A nanobody against a DUF1801 protein

The target is a DUF1801 domain-containing protein from a Chloroflexota bacterium.

Target sequence: MADSAALEAGVNRLLEEHPPGLQAIERALRATIQAAFPSAIEQVDFGNKLIAFGHSMKIRGLLFAIIAHKEHVNLQLADGADLADPTGLIEGTGKRIRHVKIRSVEAASSPGVVALILAQLAARPAA

Starting nanobody: QVQLVESGGGLVQAGGSLRLSCAASGSLSKNGVFGWYRQAPGKQRELVAAILSRDKRFYADSVKGRFTLSRDNAKNTVYLQMNSLKPEDTAVYYCNVFNRNQYWGQGTQVTVSS

Folding the sequences together gives this model.
């Protein structure tokens, strides 16, 4: 298990502010990203209220973020505008950054979500 | 450097079975994330099945219940058992490994006739 006490405490502190249903979705999505991206560098960003994942914490190294909203959780994809999306899950209007809205624990590990996580990894390999 | 060699593709009648193999050079043990993808003519490459860390298995809805992943760590090989094949399964199937870098095989053709 490659986590630190400080990281886990930060994740718990961030998520405790959210309703239990959103917390559950966030934790499920975090587990899915960790399973697909075991080498990820993970950081809680309290200023922006998100959990970031990447090859590094530099802008070019960031691939994913978990961001809670009022009634759903966003999986942010750094190159979302350029990813193949055969099931139509990607939303947003950014030039590169897009997101998937996750509304259930089951959706957080759905085959469609896993496919997009893997596609993002392929689009932005380690330097 | 990792090289991937797919095998097991071919022509089969609908309802039949095929077993795809993906043999990897070098060690890609517990840190490697394996995926089987397919691409039919005129379509985007799509994920079919994946083995993630801690041996978590995922299948596309279109193949769930019909396709089964297995892994032989001693042989550094991942298998895709494809049962109850349908014409819609016709595609070039690609093995992919992600372990900090991404590696693709050359692909193996699967053709399912009605």
């Amino acid at each position: 298990m490659a986590d630190s006490a400080a990281l886990e405490a930060g994740v718990n502190r961030l998520l405790e502010e959210h309703p239990p249903g959103l917390q559950a979705i966030e934790r499920a999505l975090r587990a899915t990203i960790q399973a697909a991206f075991p080498s990820a560098i993970e950081q809680v960003d309290f200023g922006n209220k998100l959990i970031a994942f990447g090859h590094s914490m530099k802008i070019r190294g960031l691939l994913f973020a978990i961001i809670a909203h009022k009634e759903h959780v966003n999986l942010q994809l750094a190159d979302g505008a350029d990813l193949a999306d055969p099931t139509g899950l990607i939303e947003g209007t950014g030039k590169r950054i897009r997101h998937v809205k996750i509304r259930s624990v089951e959706a957080a590990s759905s085959p469609g979500v896993v496919a997009l996580i893997l596609a993002q990894l392929a689009a932005r390999p380690a330097a | 450097q990792v090289q991937l060699v797919e095998s097991g593709g071919g022509l089969v009648q609908a309802g039949g079975s095929l077993r795809l193999s993906c043999a990897a050079s070098g060690s890609l043990s517990k840190n490697g994330v394996f995926g089987w993808y397919r691409q039919a003519p005129g379509k985007q490459r799509e994920l079919v099945a994946a083995i993630l860390s801690r041996d978590k298995r995922f299948y596309a809805d279109s193949v769930k219940g019909r396709f089964t992943l297995s892994r032989d760590n001693a042989k550094n090989t991942v298998y895709l058992q494809m049962n109850s094949l349908k014409p819609e399964d016709t595609a070039v199937y690609y093995c992919n490994v992600f372990n900090r870098n991404q590696y693709w095989g050359q692909g193996t053709q699967v053709t399912v006739s009605s």

The site on the target is largely nonpolar, with helical Ala35, Ala36, Pro111, Val114, Ala115, Leu118, Leu121 and Ala122 beside a loop carrying Phe37, Pro38 and Ser39. Numbering is sequential along each chain, with no antibody scheme, and every mutation is in the binder. All structures and binding outcomes here are computational predictions, presumably reasonable but not measured.

Initially, the binder's CDR2 rests Leu52 on target Ala35, Ala36 and Leu118, while its Ser53 hydrogen-bonds to the Ala35 backbone. In CDR3, Phe98 and Gln102 meet target Leu121 and Ala122 respectively.

1. In this model, arginine in place of Leu52 with glutamine in place of Tyr59 appears to leave the binder far worse at binding. No reliable pose emerges. A charge probably suits leucine's nonpolar patch poorly, though the change at Tyr59, which grazes target Pro111, may contribute. The starting design remains the running best.

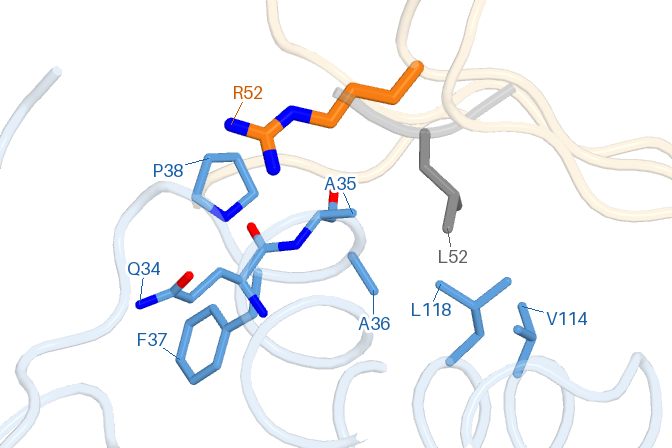
Arginine (orange) in place of Leu52 (gray), overlaid on the earlier pose near target Ala35, Ala36 and Leu118 (blue). Here and below, any dashes link polar atoms that lie close in one sampled model; the text counts only contacts that most of the models share.

2. Here leucine in place of Ala50 with methionine in place of Phe98 sharply lowers predicted binding. The variant cannot be placed with confidence. Leucine may crowd target Leu118, which alanine just reaches, or flexible methionine may cover target Leu121 less well than the ring.

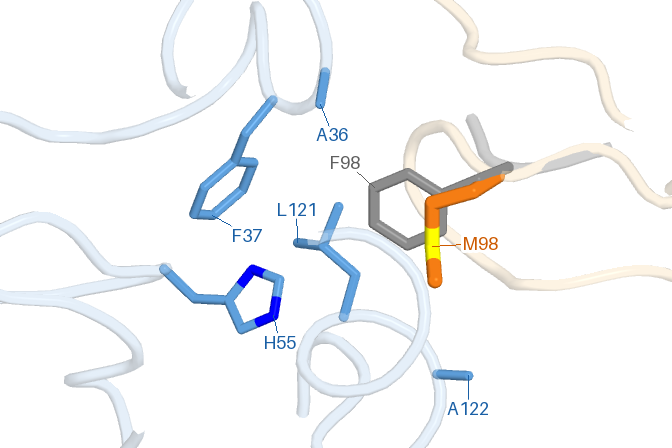
Methionine in place of Phe98, overlaid on the earlier pose near target Phe37 and Leu121.

3. For phenylalanine in place of both Leu52 and Arg54, the model reports greatly impaired binding. Arg54 has no lasting contact to lose, so an oversized ring at 52 is a plausible cause, but there is no trustworthy pose to check.

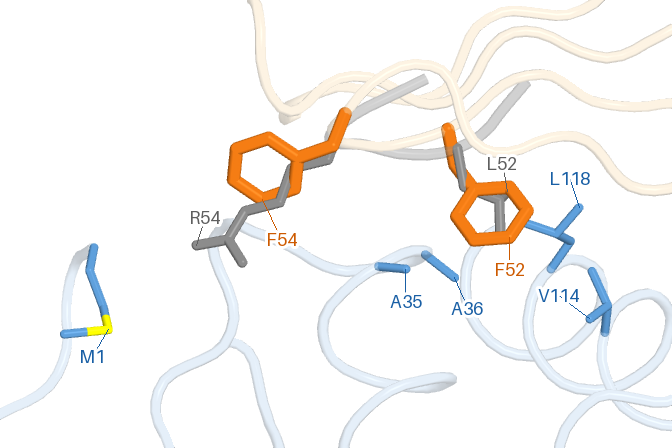
Phenylalanines in place of Leu52 and Arg54, overlaid on the earlier pose near target Ala35, Ala36 and Leu118.

4. Once lysine in place of Gly32 and glycine in place of Arg100 are introduced, the predicted interaction weakens. The pose becomes uncertain, although Gly32 has no stable contact and Arg100 only brushes target Ala126. Removing one glycine and adding another may alter the loops' shapes.

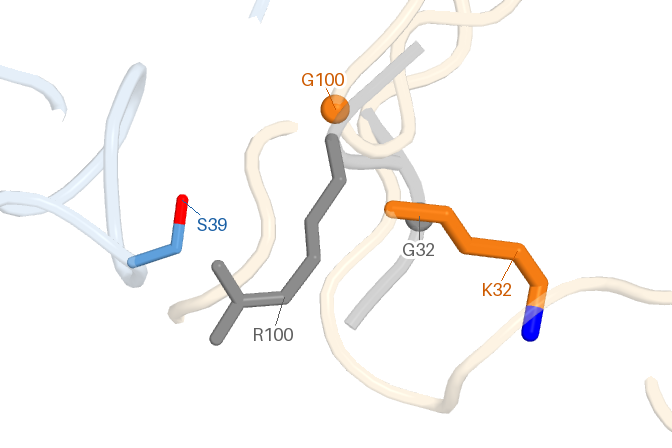
Lysine in place of Gly32 and glycine in place of Arg100, with target Ser39.

5. With serine in place of Arg54 and tyrosine in place of Phe98, the modelled binder holds the target more firmly. The ring trades target Leu121 for Phe37 and gains a hydrogen bond to target Ser39, presumably through its new hydroxyl. Binder Val33 also gains target Pro38. Ser54 only skims target Ala35, but this round cannot separate the mutations. Both enter the running best.

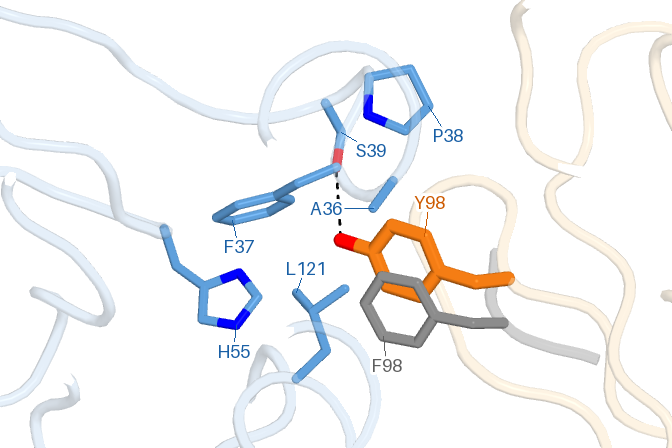
Tyrosine in place of Phe98, with target Phe37, Ser39 and Leu121.

6. With tyrosine in place of Lys56 and glycine in place of Arg100, binding is expected to be badly compromised. Lys56 lightly touches target Ser109, and Arg100 target Ser39 and Ala126. The variant has no dependable pose; as in round 4, glycine may loosen CDR3.

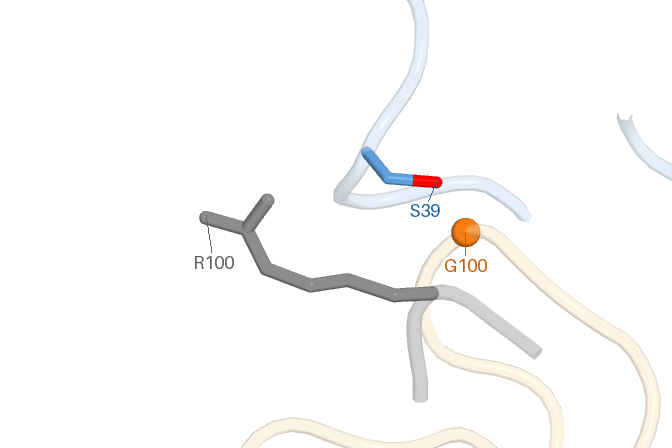
Glycine in place of Arg100, with target Ser39.

7. In this model, valine in place of Phe58 appears to make a better binder, which becomes the running best. The ring spans target Ser109, Ser110, Pro111 and Val114, whereas valine keeps only the last two. A compact hydrophobic group seems to fit this nonpolar pair without pressing on the serines.

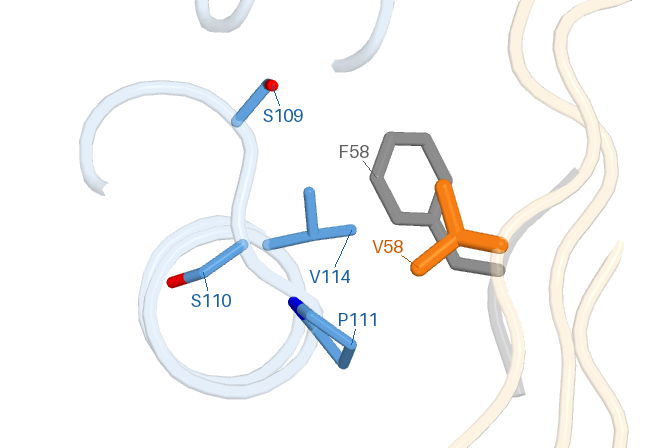
Valine in place of Phe58, with target Ser109, Ser110, Pro111 and Val114.

8. Here tyrosine in place of Asn31 with isoleucine in place of Ser54 keeps predicted binding about steady, and neither is retained. Position 31 still grazes target Pro38, while 54 leaves target Ala35. Binder Ser53 gains packing against Ala35, perhaps offsetting the loss of binder Val33's contact with Pro38 and binder Lys56's hydrogen bond to target Ser109.

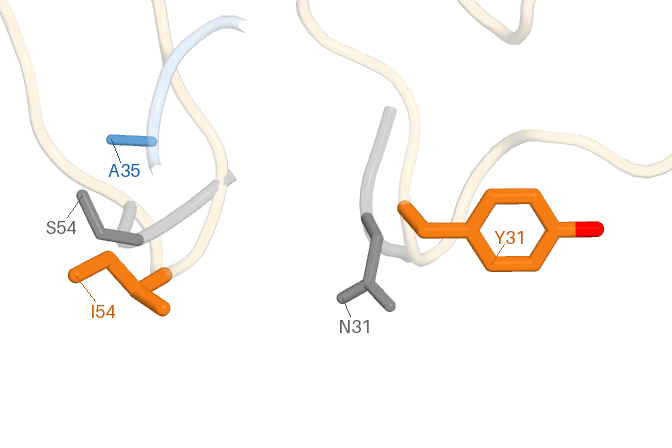
Tyrosine in place of Asn31 and isoleucine in place of Ser54, with target Ala35.

9. For tryptophan in place of Tyr98, the model reports severely impaired binding. Tyrosine by now lies against target Phe37 and Leu121 and hydrogen-bonds to Ser39. Tryptophan exchanges all three for target His55, suggesting that its double ring is too large for the same niche.

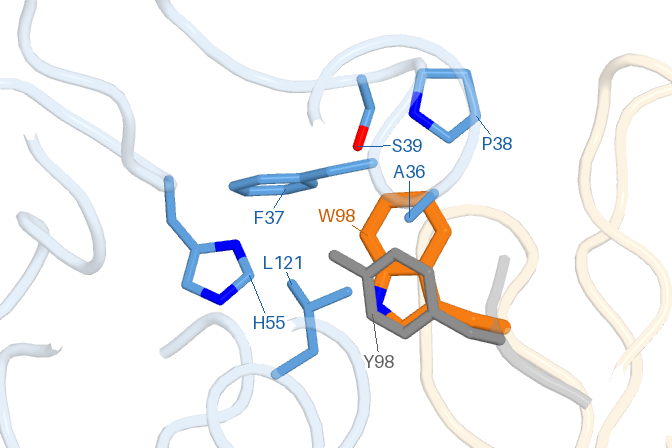
Tryptophan in place of Tyr98, with target Phe37, Ser39, His55 and Leu121.

10. Once methionine in place of Leu52 and leucine in place of Arg100 are introduced, the computed interaction weakens. Methionine keeps target Ala35 and Ala36 and adds Val114. However, position 100 loses faint contacts with target His55 and Ala126, and binder Val33 leaves target Pro38, which may outweigh that gain.

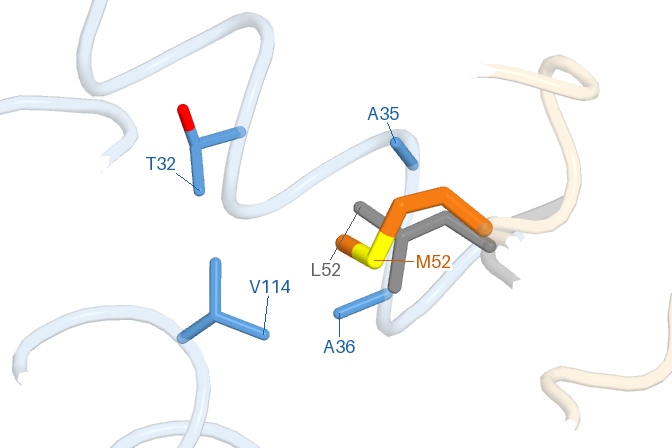
Methionine in place of Leu52, with target Ala35, Ala36 and Val114.

11. With serine in place of Lys30, the modelled binder holds the target about as firmly. Neither side chain makes lasting contact from this CDR1 position, and the running best keeps lysine.

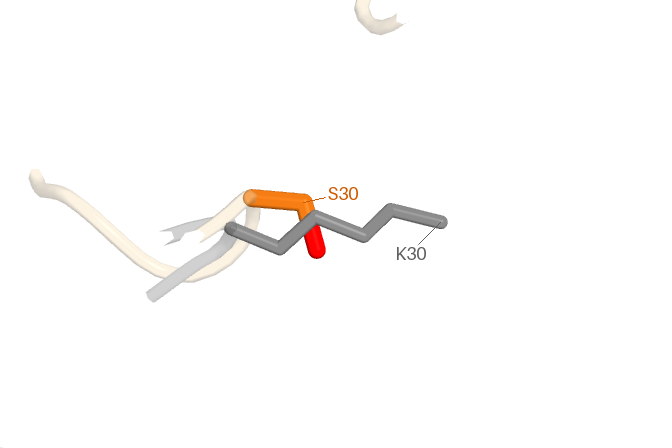
Serine in place of Lys30, with no target residue close enough to draw.

12. With phenylalanine in place of Leu52 and tryptophan in place of Tyr98, binding is expected to suffer greatly. No reliable pose remains. Tryptophan alone is damaging in round 9, so the cost of a ring against target Ala35 and Ala36 stays unclear.

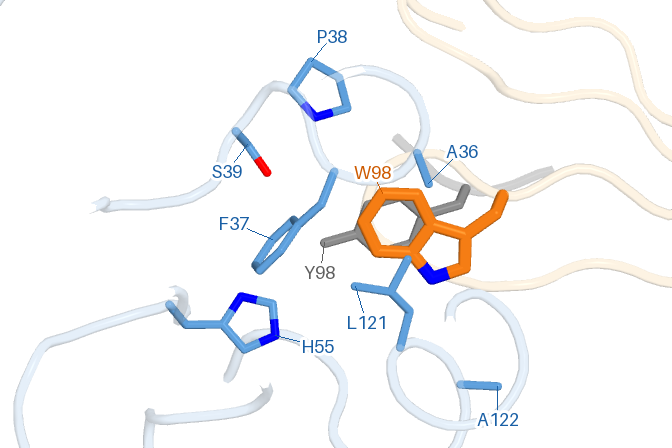
Tryptophan in place of Tyr98, with target Phe37, Ser39 and Leu121.

13. In this model, phenylalanine in place of Asn31 appears to leave the binder no better or worse, and is set aside. Asparagine only brushes target Pro38, and the ring finds no steady partner.

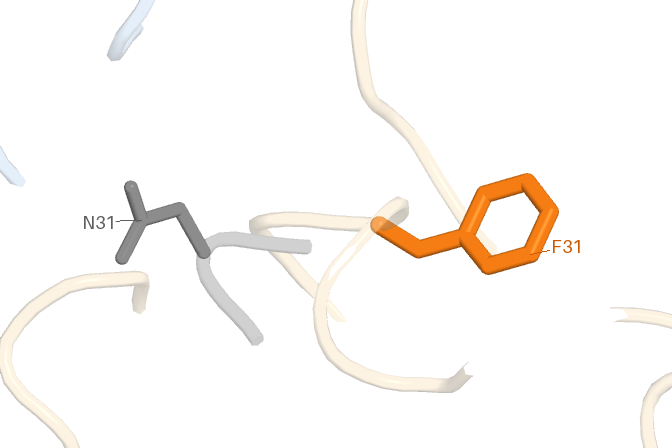
Phenylalanine in place of Asn31, with the old binder overlaid on the new pose and no target residue nearby.

14. Here threonine in place of Ser53 with phenylalanine in place of Tyr98 lowers predicted binding. Threonine preserves both hydrogen bonds to target Ala35. Phenylalanine keeps target Leu121 but loses Phe37 and Ser39, and binder Val33 loses target Pro38. This mirrors round 5, making the missing hydroxyl a likely but unproven cause.

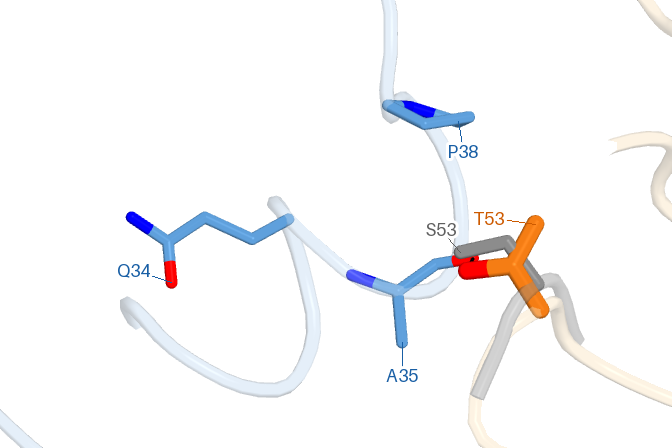
Threonine in place of Ser53, with target Gln34, Ala35 and Pro38.

15. For methionine in place of Val33 with threonine in place of Arg100, the model reports much poorer binding. Methionine keeps target Ala36 but swaps Pro38 for Leu118, which binder Leu47 loses, so the longer chain may displace a useful neighbour. Threonine also gives up arginine's light contacts.

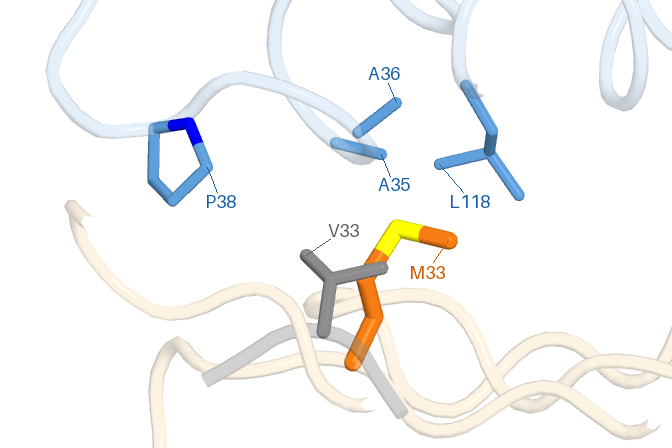
Methionine in place of Val33, with target Ala36, Pro38 and Leu118.

16. Once phenylalanine in place of Asn31 and serine in place of Gln102 are introduced, the predicted interaction strengthens, and both join the running best. Phe31 has no steady contact and is neutral alone, which points to serine or the combination. The contacts do not explain the gain: serine meets target Ala122 as glutamine does, and binder Val33 loses target Pro38.

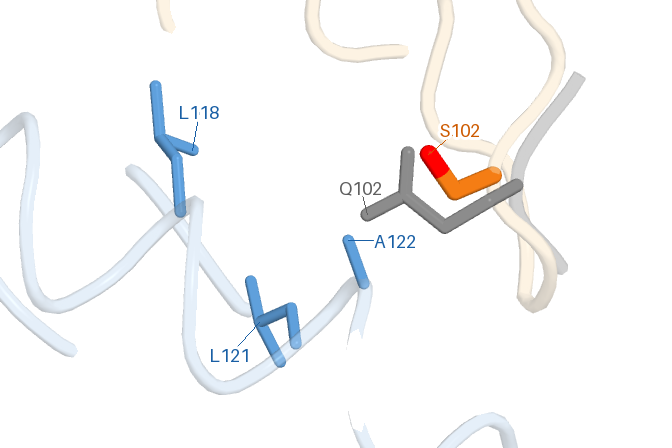
Serine in place of Gln102, with target Leu118, Leu121 and Ala122.

17. With valine in place of Leu52 and leucine in place of Tyr59, the modelled binder holds the target far less firmly. Its pose is unresolved. Shorter valine may fail to bridge target Ala35, Ala36 and Val114 as Leu52 now does, though the second mutation could also matter.

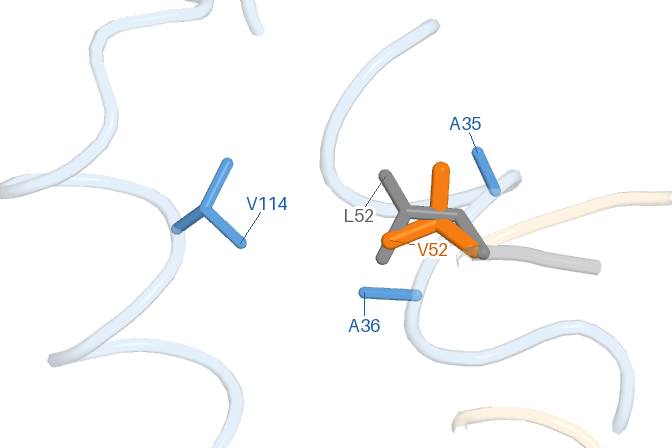
Valine in place of Leu52, overlaid on the earlier pose near target Ala35, Ala36 and Val114.

18. With isoleucine in place of Tyr59, binding is expected to be essentially untouched, and tyrosine stays. Both merely graze target Pro111. This tolerance casts further suspicion on position 52 in rounds 1 and 17.

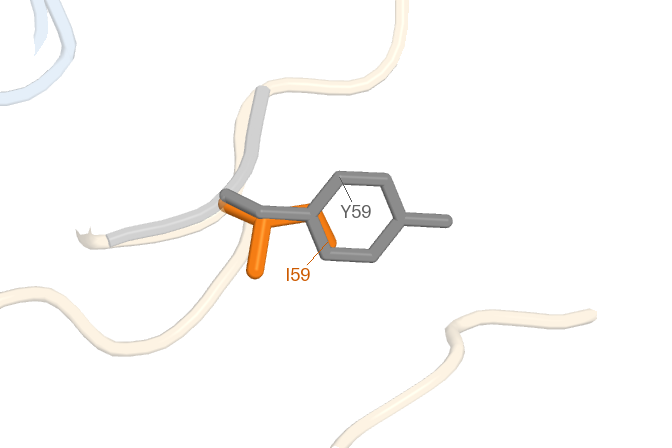
Isoleucine in place of Tyr59, with no target residue close enough to draw.

The best design overall comes from round 16 and carries Phe31, Ser54, Val58, Tyr98 and Ser102. It is predicted to bind far better than the start, with moderate confidence in its interface.

Final sequence: QVQLVESGGGLVQAGGSLRLSCAASGSLSKFGVFGWYRQAPGKQRELVAAILSSDKRVYADSVKGRFTLSRDNAKNTVYLQMNSLKPEDTAVYYCNVYNRNSYWGQGTQVTVSS

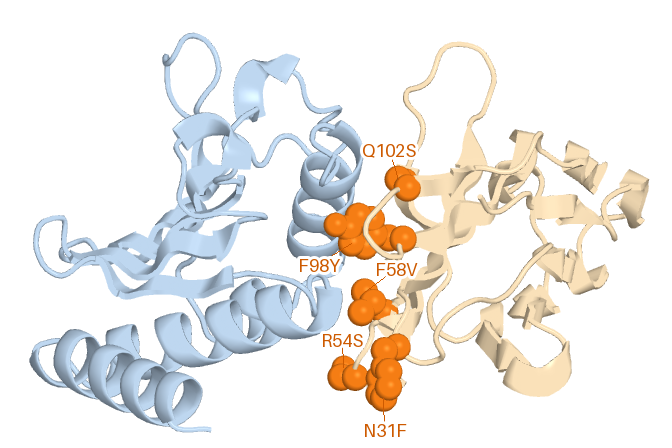
The final complex, with the target pale blue, the binder pale orange and side chains that differ from the start as orange spheres.

The predictions favor modestly sized hydrophobic side chains against this target's helices: binder Val33 on target Ala36, Leu47 on Ala115 and Leu118, Leu52 on Ala35, Ala36 and Val114, and Val58 on Pro111 and Val114. Binder Ser53 adds hydrogen bonds to the backbone of target Ala35, and framework Gln44 rests on target Ala84.

In CDR3, they favor tyrosine at 98 and probably a small residue such as serine at 102. The final Tyr98 retains only its contact with target Leu121, so the earlier hydrogen bond to Ser39 may not fully explain its advantage. Binder positions 30, 31 and 59 tolerate some change.

The predictions argue against tryptophan at 98 and prefer valine to phenylalanine at 58. They also discourage lengthening Val33 or replacing Leu52 or Arg100, although that evidence comes entirely from paired mutations.